# Reading a nanobody interface with an ABC transporter ATP-binding protein

The target is the ATP-binding protein of an ABC transporter from the Terrabacteria group: MTILTIDHASKIYGTNVQVRAVNDLSMRMEEGEFIAIMGASGSGKSTLLNLISGILPLSSGEIRIGGRDISHLSESEAAEFRRNELGFVFQDFNLVDTLTIRENIMLPLMMRRIPPARMNTVAESIAKSLGIGEVLDKRTYEVSGGQAQRAAIARAIIHNPHLLLADEPTGNLDSAAAESVMHIFADLNASRGTSTIVVTHDAKTACFCTRAIFIKDGRILEALYREGDRQAFYDEILNVLKFMGAK

The starting binder is a 126-residue nanobody: QVQLVESGGGLVQAGDSLRLSCAASGRTFSRYAMGWFRQALGKEREFVAVINPRGDSTYYTDSVKGRFTISRDNAKNTVYLQMNSLKPEDTAVYYCAREDLFYFELVTDPDEYDYWGQGTQVTVSS

The two are predicted to dock like this:
Amino acid sequence: MTILTIDHASKIYGTNVQVRAVNDLSMRMEEGEFIAIMGASGSGKSTLLNLISGILPLSSGEIRIGGRDISHLSESEAAEFRRNELGFVFQDFNLVDTLTIRENIMLPLMMRRIPPARMNTVAESIAKSLGIGEVLDKRTYEVSGGQAQRAAIARAIIHNPHLLLADEPTGNLDSAAAESVMHIFADLNASRGTSTIVVTHDAKTACFCTRAIFIKDGRILEALYREGDRQAFYDEILNVLKFMGAK
Amino acid sequence: QVQLVESGGGLVQAGDSLRLSCAASGRTFSRYAMGWFRQALGKEREFVAVINPRGDSTYYTDSVKGRFTISRDNAKNTVYLQMNSLKPEDTAVYYCAREDLFYFELVTDPDEYDYWGQGTQVTVSS
């Protein structure tokens, strides 16, 4: 079942000298895929993520998620779509510092009419499974970066989103914490079939995914599928990145 | 709006088999865990079976283990309950339900389910 369809998507900036940040890009994602979108700074990978999320309107083309055409949503419809159907994980965690970890995790449910006891039950269940149950009543500055990112993942999934979007999720983590966080994404995908897109420049992060798509100058240059061995996939990814850098 | 419509209920004799179906409306059925609950006359609604979104993990109440099988067809937006070796104590209205929030574990508490069908009557005579 296809979860994401992008048909000839373009995003153009400028009037005198136009920049095609995304340039006639087409791709499909099946439900349950775990995709890395890779490219250098300025390649269009962040623009593409913003188009998929509905934060940024297309200049032309069409995007469908879960059978819903998101190409022409109003601002209020796009905000509702993001709130209800998408989960976001950010490089800087984007936690609210005046709230506890528990309160941060429950944020996506606050605008819904869900009893507080139920919100607390589901937040505790997720936190326990992600190994952060003991820090739920702590503030954001009292936990490690790895714990903060686990809390951000909990927040991103608590409302059971259609698609999980992670923007450089390991970029502010040490090597051990980064690996641990990527195992969580892999487990969500393997055990729950969570459809996930990870935007990253880091091959060590991307090799956890089942598919890698390489973007340069707003276009897809290459796509790789992981055939099983993560180390082999890592090596293939490194080779493509080296090739892209030589050009 | 989500709508859940159960079918396949009826009157059968002890030892018979019956298959219930629940057709779900709406997008992305494969995203949700689905459960079967039942309510005998004068009793509270009780958990019967639950299946995860992918269909590869299930859990059953003790009284139906080995006799009932929950399954799903995500292409048809349908969840099933195959009921074998039926007993008079299985007589109830059977409801399907959908859980919309995220849990790592399968949920058996009816208060954690967001949408409910109208129910289908199953009557097992001795």
């Amino acid at each position: 079942m296809t979860i994401l369809t992008i048909d000839h998507a373009s995003k153009i900036y400028g009037t005198n000298v136009q920049v095609r940040a995304v340039n006639d890009l087409s791709m499909r994602m099946e439900e349950g895929e775990f995709i890395a979108i890779m490219g250098a700074s300025g390649s269009g990978k962040s623009t593409l993520l913003n188009l998929i999320s509905g934060i940024l309107p297309l200049s032309s083309g069409e995007i469908r998620i879960g059978g819903r055409d998101i190409s022409h949503l109003s601002e209020s419809e796009a905000a509702e779509f993001r709130r209800n159907e998408l989960g976001f994980v950010f490089q800087d965690f984007n936690l609210v510092d005046t709230l506890t970890i528990r309160e941060n995790i429950m944020l996506p449910l606050m605008m819904r009419r869900i009893p507080p006891a139920r919100m607390n039950t589901v937040a505790e269940s997720i936190a326990k499974s992600l190994g952060i149950g003991e820090v739920l009543d702590k503030r954001t500055y009292e936990v490690s970066g790895g714990q903060a990112q686990r809390a951000a993942i909990a927040r991103a999934i608590i409302h059971n989103p259609h698609l999980l979007l992670a923007d450089e999720p390991t970029g502010n983590l040490d090597s051990a914490a980064a690996e641990s966080v990527m195992h969580i994404f892999a487990d969500l995908n393997a055990s729950r079939g969570t459809s996930t897109i990870v935007v990253t420049h880091d091959a060590k992060t991307a090799c956890f995914c089942t598919r890698a798509i390489f973007i340069k100058d707003g276009r897809i240059l290459e796509a790789l599928y992981r055939e099983g061995d993560r180390q082999a996939f890592y090596d293939e990814i490194l080779n493509v990145l080296k090739f892209m850098g030589a050009k | 709006q989500v709508q859940l419509v159960e079918s396949g209920g009826g009157l059968v004799q002890a030892g018979d088999s019956l298959r219930l179906s629940c057709a779900a409306s709406g997008r992305t059925f494969s995203r949700y865990a689905m459960g079967w609950f039942r309510q005998a006359l004068g009793k509270e609604r009780e958990f019967v079976a639950v299946i995860n979104p992918r269909g590869d993990s299930t859990y059953y109440t003790d009284s139906v283990k080995g006799r009932f099988t929950i399954s799903r067809d995500n292409a048809k937006n349908t969840v099933y309950l195959q009921m074998n070796s039926l007993k008079p104590e299985d007589t109830a209205v059977y409801y399907c339900a959908r859980e919309d929030l995220f849990y790592f574990e399968l949920v058996t508490d009816p208060d954690e389910y967001d949408y409910w069908g109208q129910g289908t009557q199953v009557t097992v005579s001795s």

Numbering is sequential along each chain, without an antibody numbering scheme. The site includes a largely hydrophobic target patch, formed by L109, I114, V122, I126, L130, I157, I158 and L188, with R118, N160, H162 and R192 around it. The binder's CDR3 covers this patch, while CDR1 and CDR2 lie alongside.

Every structure and effect described here is computed rather than measured. Each design mutates the binder and is compared with the reference, the best design so far.

## 1. Y103→F

Binder Y103, in CDR3, rests on target V122, and its backbone hydrogen-bonds to target R192. Is the binder predicted to be weaker or stronger with Y103→F?

Stronger, and this becomes the reference. F103 keeps both contacts and adds target S125, while binder R31 gains packing against target N160. The hydroxyl appears dispensable, and removing it may let the ring settle closer.

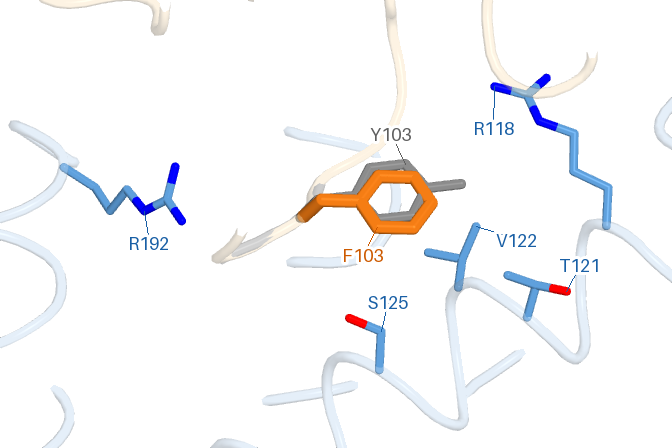
Y103→F near target V122, S125 and R192, with the old side chain gray, the new one orange and target residues blue. Each close-up shows one of several predicted models, with close polar atoms joined by dashes; only those that persist from model to model count as bonds in the text.

## 2. L101→M/F104→Y

In CDR3, L101 touches target L109, I114, R118 and V122, and F104 touches target I126, S129, L130, I157 and L188. Is L101→M/F104→Y predicted to bind more tightly than the reference?

No, predicted binding is far weaker, and no reliable pose emerges. A more flexible chain and an added hydroxyl could each disturb hydrophobic packing, but their effects cannot be separated here.

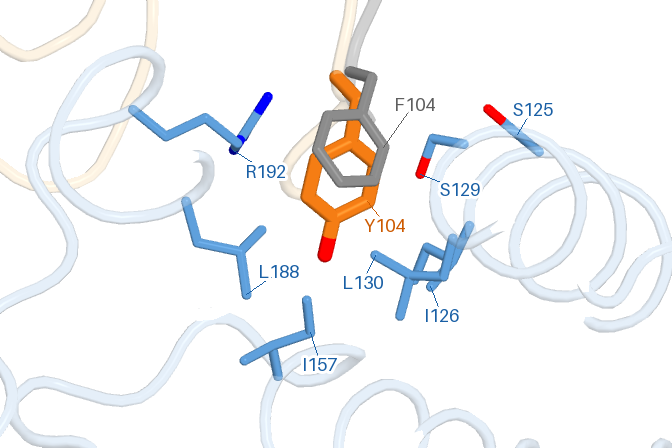
F104→Y with target I126, S129, L130, I157 and L188.

## 3. R27→T/F103→W

R27, in CDR1, only grazes target G66 and G67, while F103 lies against target V122 and S125. Would R27→T/F103→W be expected to mature affinity?

No, predicted affinity erodes sharply, and the binder's placement becomes uncertain. Since R27 makes so little contact, the bulky tryptophan is the likelier cause, though it is not tested alone.

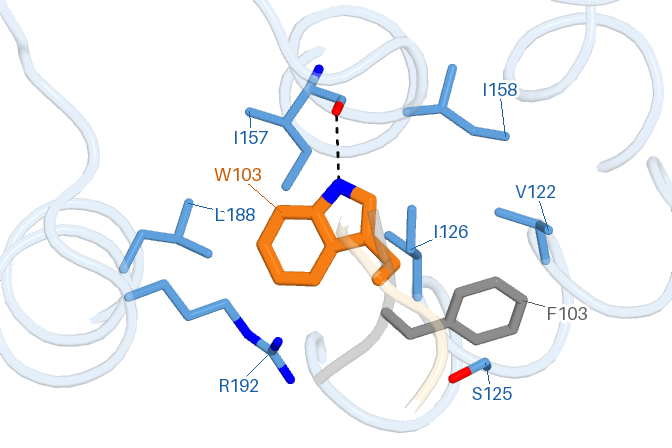
F103→W with target V122, S125, I126 and R192.

## 4. L101→Y

Binder L101 sits among target L109, I114, R118 and V122. Compare L101→Y with the reference: which is predicted to bind more tightly?

The reference, by a wide margin. The variant has no dependable pose. This single mutation suggests that a space suited to a branched aliphatic chain cannot accommodate a long ring with a polar tip.

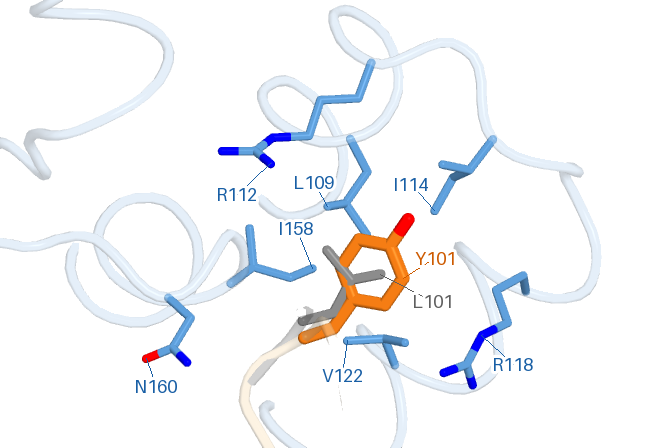
L101→Y with target L109, I114, R118 and V122.

## 5. F103→R/D111→E

F103 contacts target V122 and S125, with a backbone bond to target R192. D111, also in CDR3, brushes target R118. Which better describes F103→R/D111→E in prediction: a stronger binder or a weaker one?

A stronger binder, and both mutations enter the reference. R103 keeps V122 and the backbone bond but loses S125, and E111 still only skims R118. Arginine's aliphatic stem can apparently replace the ring, but these contacts do not explain the gain.

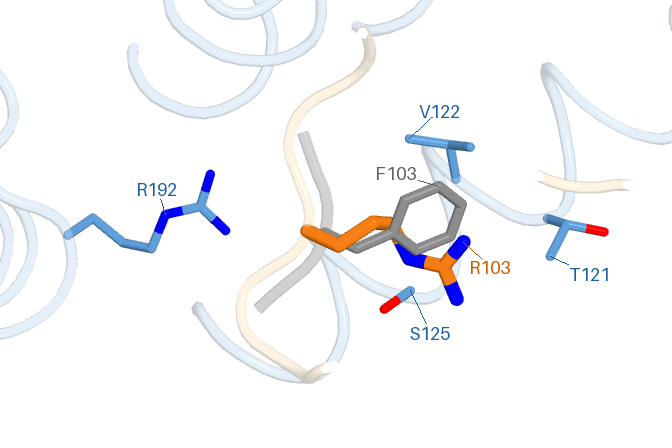
F103→R with target T121, V122, S125 and R192.

## 6. F104→I

In this reference, binder F104 presses against target I126, S129, L130 and L188. Where does F104→I land in predicted binding relative to the reference?

Far below it. I104 retains only S129, losing all three hydrophobic partners. Hydrophobicity alone seems insufficient: the shorter, β-branched side chain probably cannot fill the space the phenyl ring does.

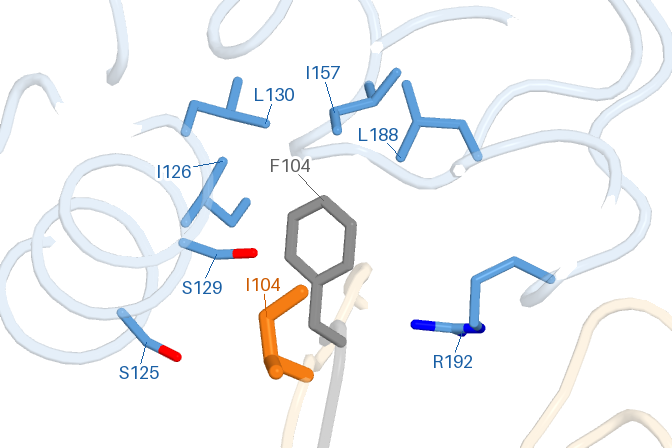
F104→I with target I126, S129, L130 and L188.

## 7. R31→K/R54→L

R31, in CDR1, forms a salt bridge with target E85, hydrogen-bonds to target N160 and H162, and packs against target P161 and H162. R54, in CDR2, lies on target R192 and G193. Is predicted binding weaker or stronger with R31→K/R54→L?

Stronger, and the reference takes both mutations. K31 gives up E85 and P161 but keeps the hydrogen bonds and H162 packing. L54 holds the old contacts and adds target S191. Removing a positive charge beside R192 may help, although neither mutation can be credited alone.

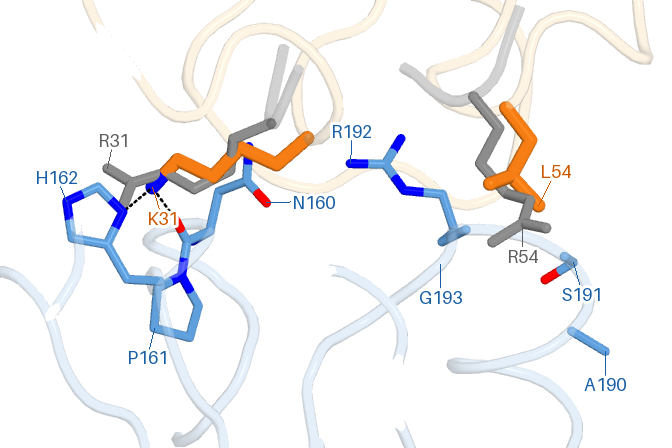
R31→K/R54→L with target N160, H162, S191, R192 and G193.

## 8. R27→I/F104→Y

Binder R27 now leans on target G67, and F104 touches target I126, S129, L130, I157 and L188. Is R27→I/F104→Y expected to grip the target more tightly than the reference?

No, predicted binding is much weaker. Neither new residue keeps a stable contact. Binder D100 also loses its backbone bond to target N160, and binder D114 its salt bridge with target R118. A hydroxyl in the hydrophobic patch might dislodge CDR3, though I27 could contribute.

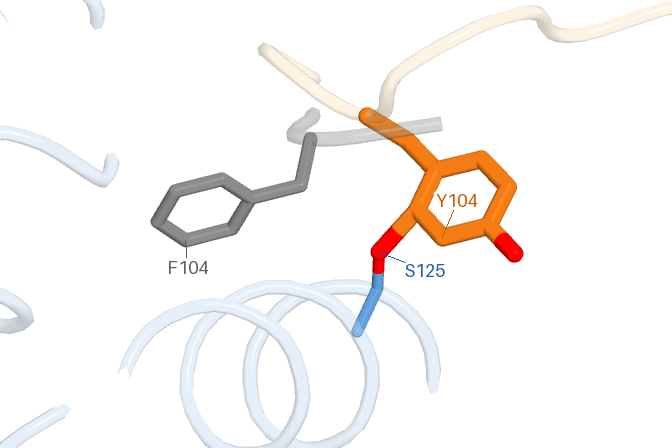
F104→Y with target S125, the old binder laid onto the new pose.

## 9. L101→P/R103→A

L101 contacts target L109, I114, R118 and V122, while R103 touches V122 and bonds through its backbone to target R192. Would L101→P/R103→A count as affinity-maturing in prediction?

No, predicted affinity drops steeply, with no convincing pose. Both mutations shrink side chains that cover V122, and proline also constrains the backbone. Either could unsettle the loop.

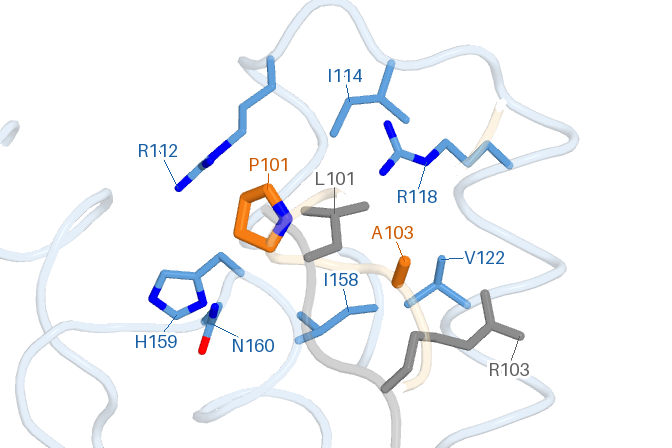
L101→P/R103→A near target I114, R118 and V122, the variant laid onto the earlier design's pose.

## 10. F102→G/R103→W

F102, in CDR3, packs against target I126, I157, I158, N160, L188 and R192, and shares a backbone-to-backbone hydrogen bond with I158. R103 contacts target V122 and R192. Between F102→G/R103→W and the reference, which should bind more tightly in the model?

The reference, by far. The variant cannot be placed with confidence. Glycine removes a widely connected ring, and a tryptophan next door apparently cannot compensate and may add crowding.

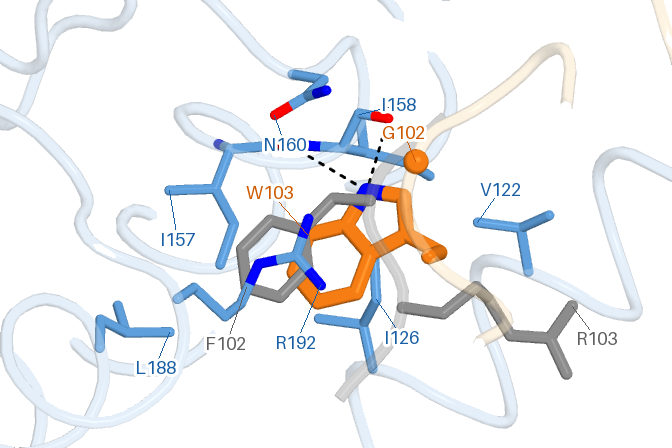
F102→G/R103→W with target V122, I126, I157, I158 and L188.

## 11. F102→R/R103→L

F102 sits among target I126, I157, I158 and L188, with R103 on target V122. Is F102→R/R103→L better described as a stronger predicted binder or a weaker one?

A much weaker one, lacking a trustworthy pose. Arginine at 102 would bring a charge into hydrophobic surroundings close to target R192, a plausible penalty. The leucine's own effect is unknown.

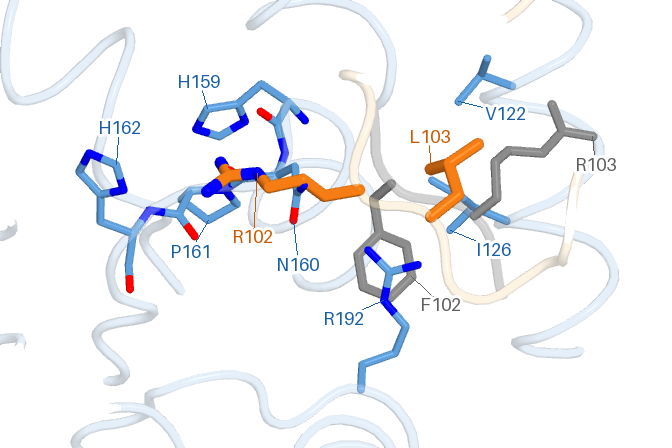
F102→R/R103→L near target V122, I126 and R192, the variant laid onto the earlier design's pose.

## 12. F102→P/R103→G

Besides packing, F102 and R103 make backbone bonds to target I158 and R192, respectively. Where does F102→P/R103→G fall against the reference in predicted binding?

Well below it, with no settled pose. Proline lacks a backbone NH and glycine adds flexibility, so the pair may disrupt those bonds while also removing most of the packing.

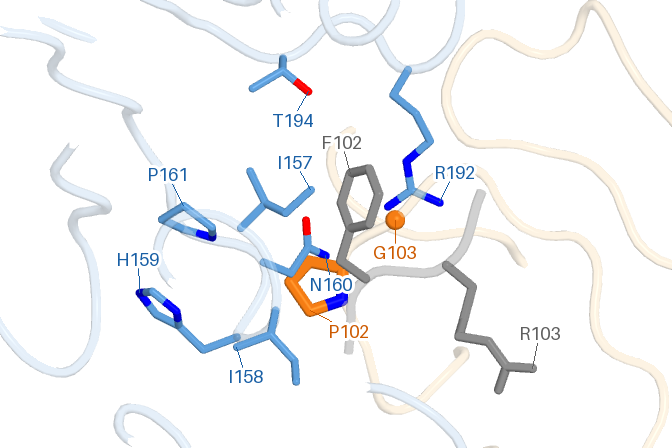
F102→P/R103→G near target I157, I158 and R192, the variant laid onto the earlier design's pose.

## 13. K31→R/F104→Y

K31 hydrogen-bonds to target N160 and H162, and F104 contacts target I126, S129, L130, I157 and L188. Does K31→R/F104→Y make predicted binding weaker or stronger?

Weaker, though short of a collapse. R31 regains the salt bridge with target E85 and packs against N160 and P161. Y104 keeps S129, L130 and L188 but loses I126 and I157. The hydroxyl may keep the ring from seating fully, consistent with the losses in the other Y104 designs, although none isolates it.

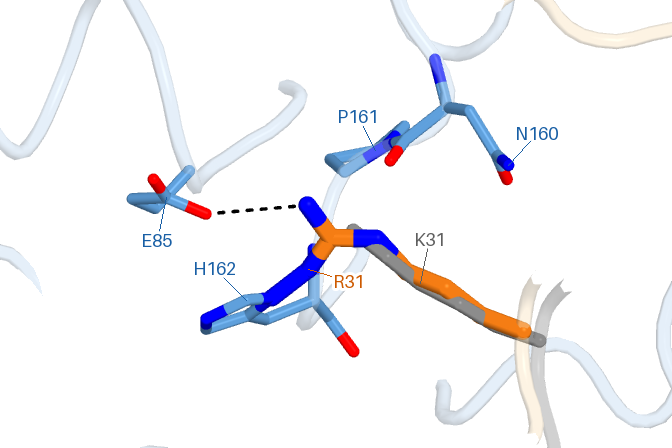
K31→R with target E85, N160, P161 and H162.

## 14. F102→P/F104→L

The rings of F102 and F104 share target I126, I157 and L188. Is F102→P/F104→L modelled to bind more tightly than the reference?

No, predicted binding is far weaker, and the pose is unresolved. Both replacements are nonpolar but smaller, so they probably leave the patch underfilled. Proline may also disturb the backbone bond to target I158.

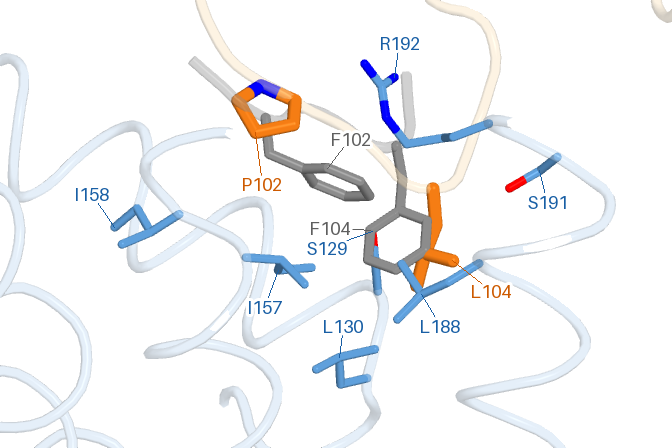
F102→P/F104→L with target L130, I157, I158 and L188.

## 15. F102→K/R103→Y

F102 nestles against target I126, I157, I158 and L188, and R103 against target V122. Would F102→K/R103→Y be predicted to mature affinity?

No, predicted affinity erodes badly, leaving no credible pose. The starting binder docks with tyrosine at 103, so suspicion falls mainly on lysine, whose charge would be costly to bury.

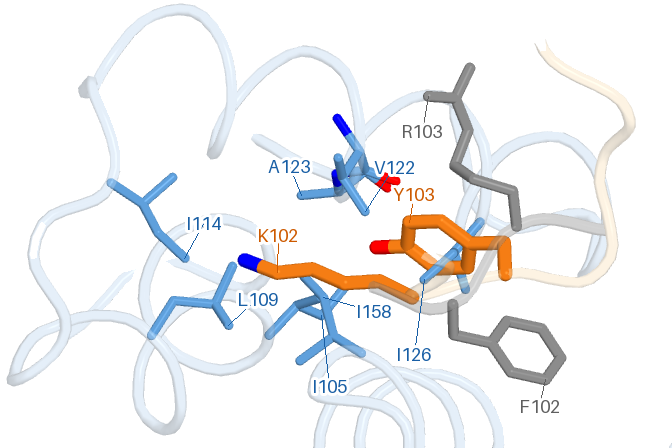
F102→K/R103→Y near target V122, I126 and I158, the variant laid onto the earlier design's pose.

## 16. L54→M/F102→Q

L54 lies along target S191, R192 and G193, while F102 occupies the hydrophobic patch. Compare L54→M/F102→Q with the reference: which has the tighter predicted binding?

The reference, by a large margin. The variant finds no clear pose. Methionine is the milder substitution, so the polar glutamine is the likelier cause, suggesting that even an uncharged amide substitutes poorly for the ring.

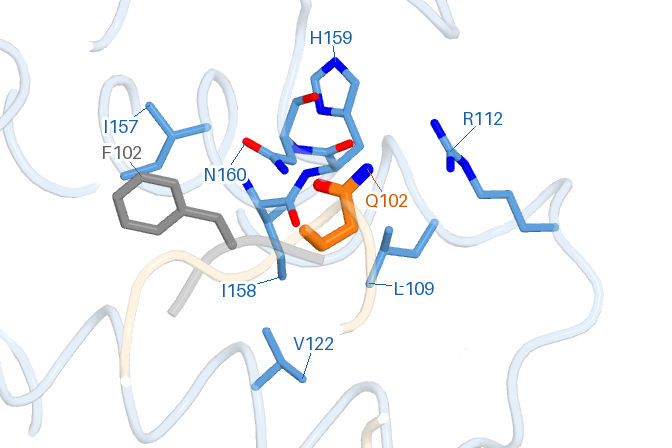
F102→Q near target I157, I158 and N160, the variant laid onto the earlier design's pose.

## The resulting binder

Design 7 is the best overall. It carries R31→K/R54→L/Y103→R/D111→E relative to the start, with far stronger predicted binding and a confidently modelled interface.

Its sequence is: QVQLVESGGGLVQAGDSLRLSCAASGRTFSKYAMGWFRQALGKEREFVAVINPLGDSTYYTDSVKGRFTISRDNAKNTVYLQMNSLKPEDTAVYYCAREDLFRFELVTDPEEYDYWGQGTQVTVSS

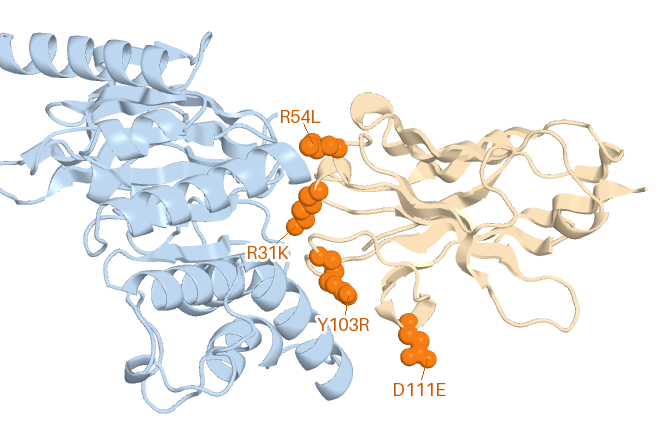
The final complex, with the target pale blue, the binder pale orange and side chains that differ from the start as orange spheres.

## What this target wants

The predictions favor a hydrophobic CDR3 core: leucine at 101 against target L109, I114 and V122, and phenylalanines at 102 and 104 over target I126, I157 and L188. Single mutations support this at 101 and 104. Position 102 changes only in pairs, but every such design fares far worse.

Position 103 is more tolerant, accepting tyrosine, phenylalanine or arginine against target V122 while its backbone bonds to target R192. Around the core, the favored design places K31 at target N160 and H162, and L54 along target S191 to G193. Binder S30 hydrogen-bonds to target E31 and binder E105 to target S125, while binder E112 and D114 form salt bridges with target R118, though these four positions are untested.

The predictions argue against tyrosine at 101 or 104, smaller aliphatic residues at 104, and charged, polar or very small residues at 102. Proline at 101 or 102 and tryptophan at 103 also look risky, on evidence from paired mutations. Above all, they favor keeping the hydrophobic core intact and making changes around its edge.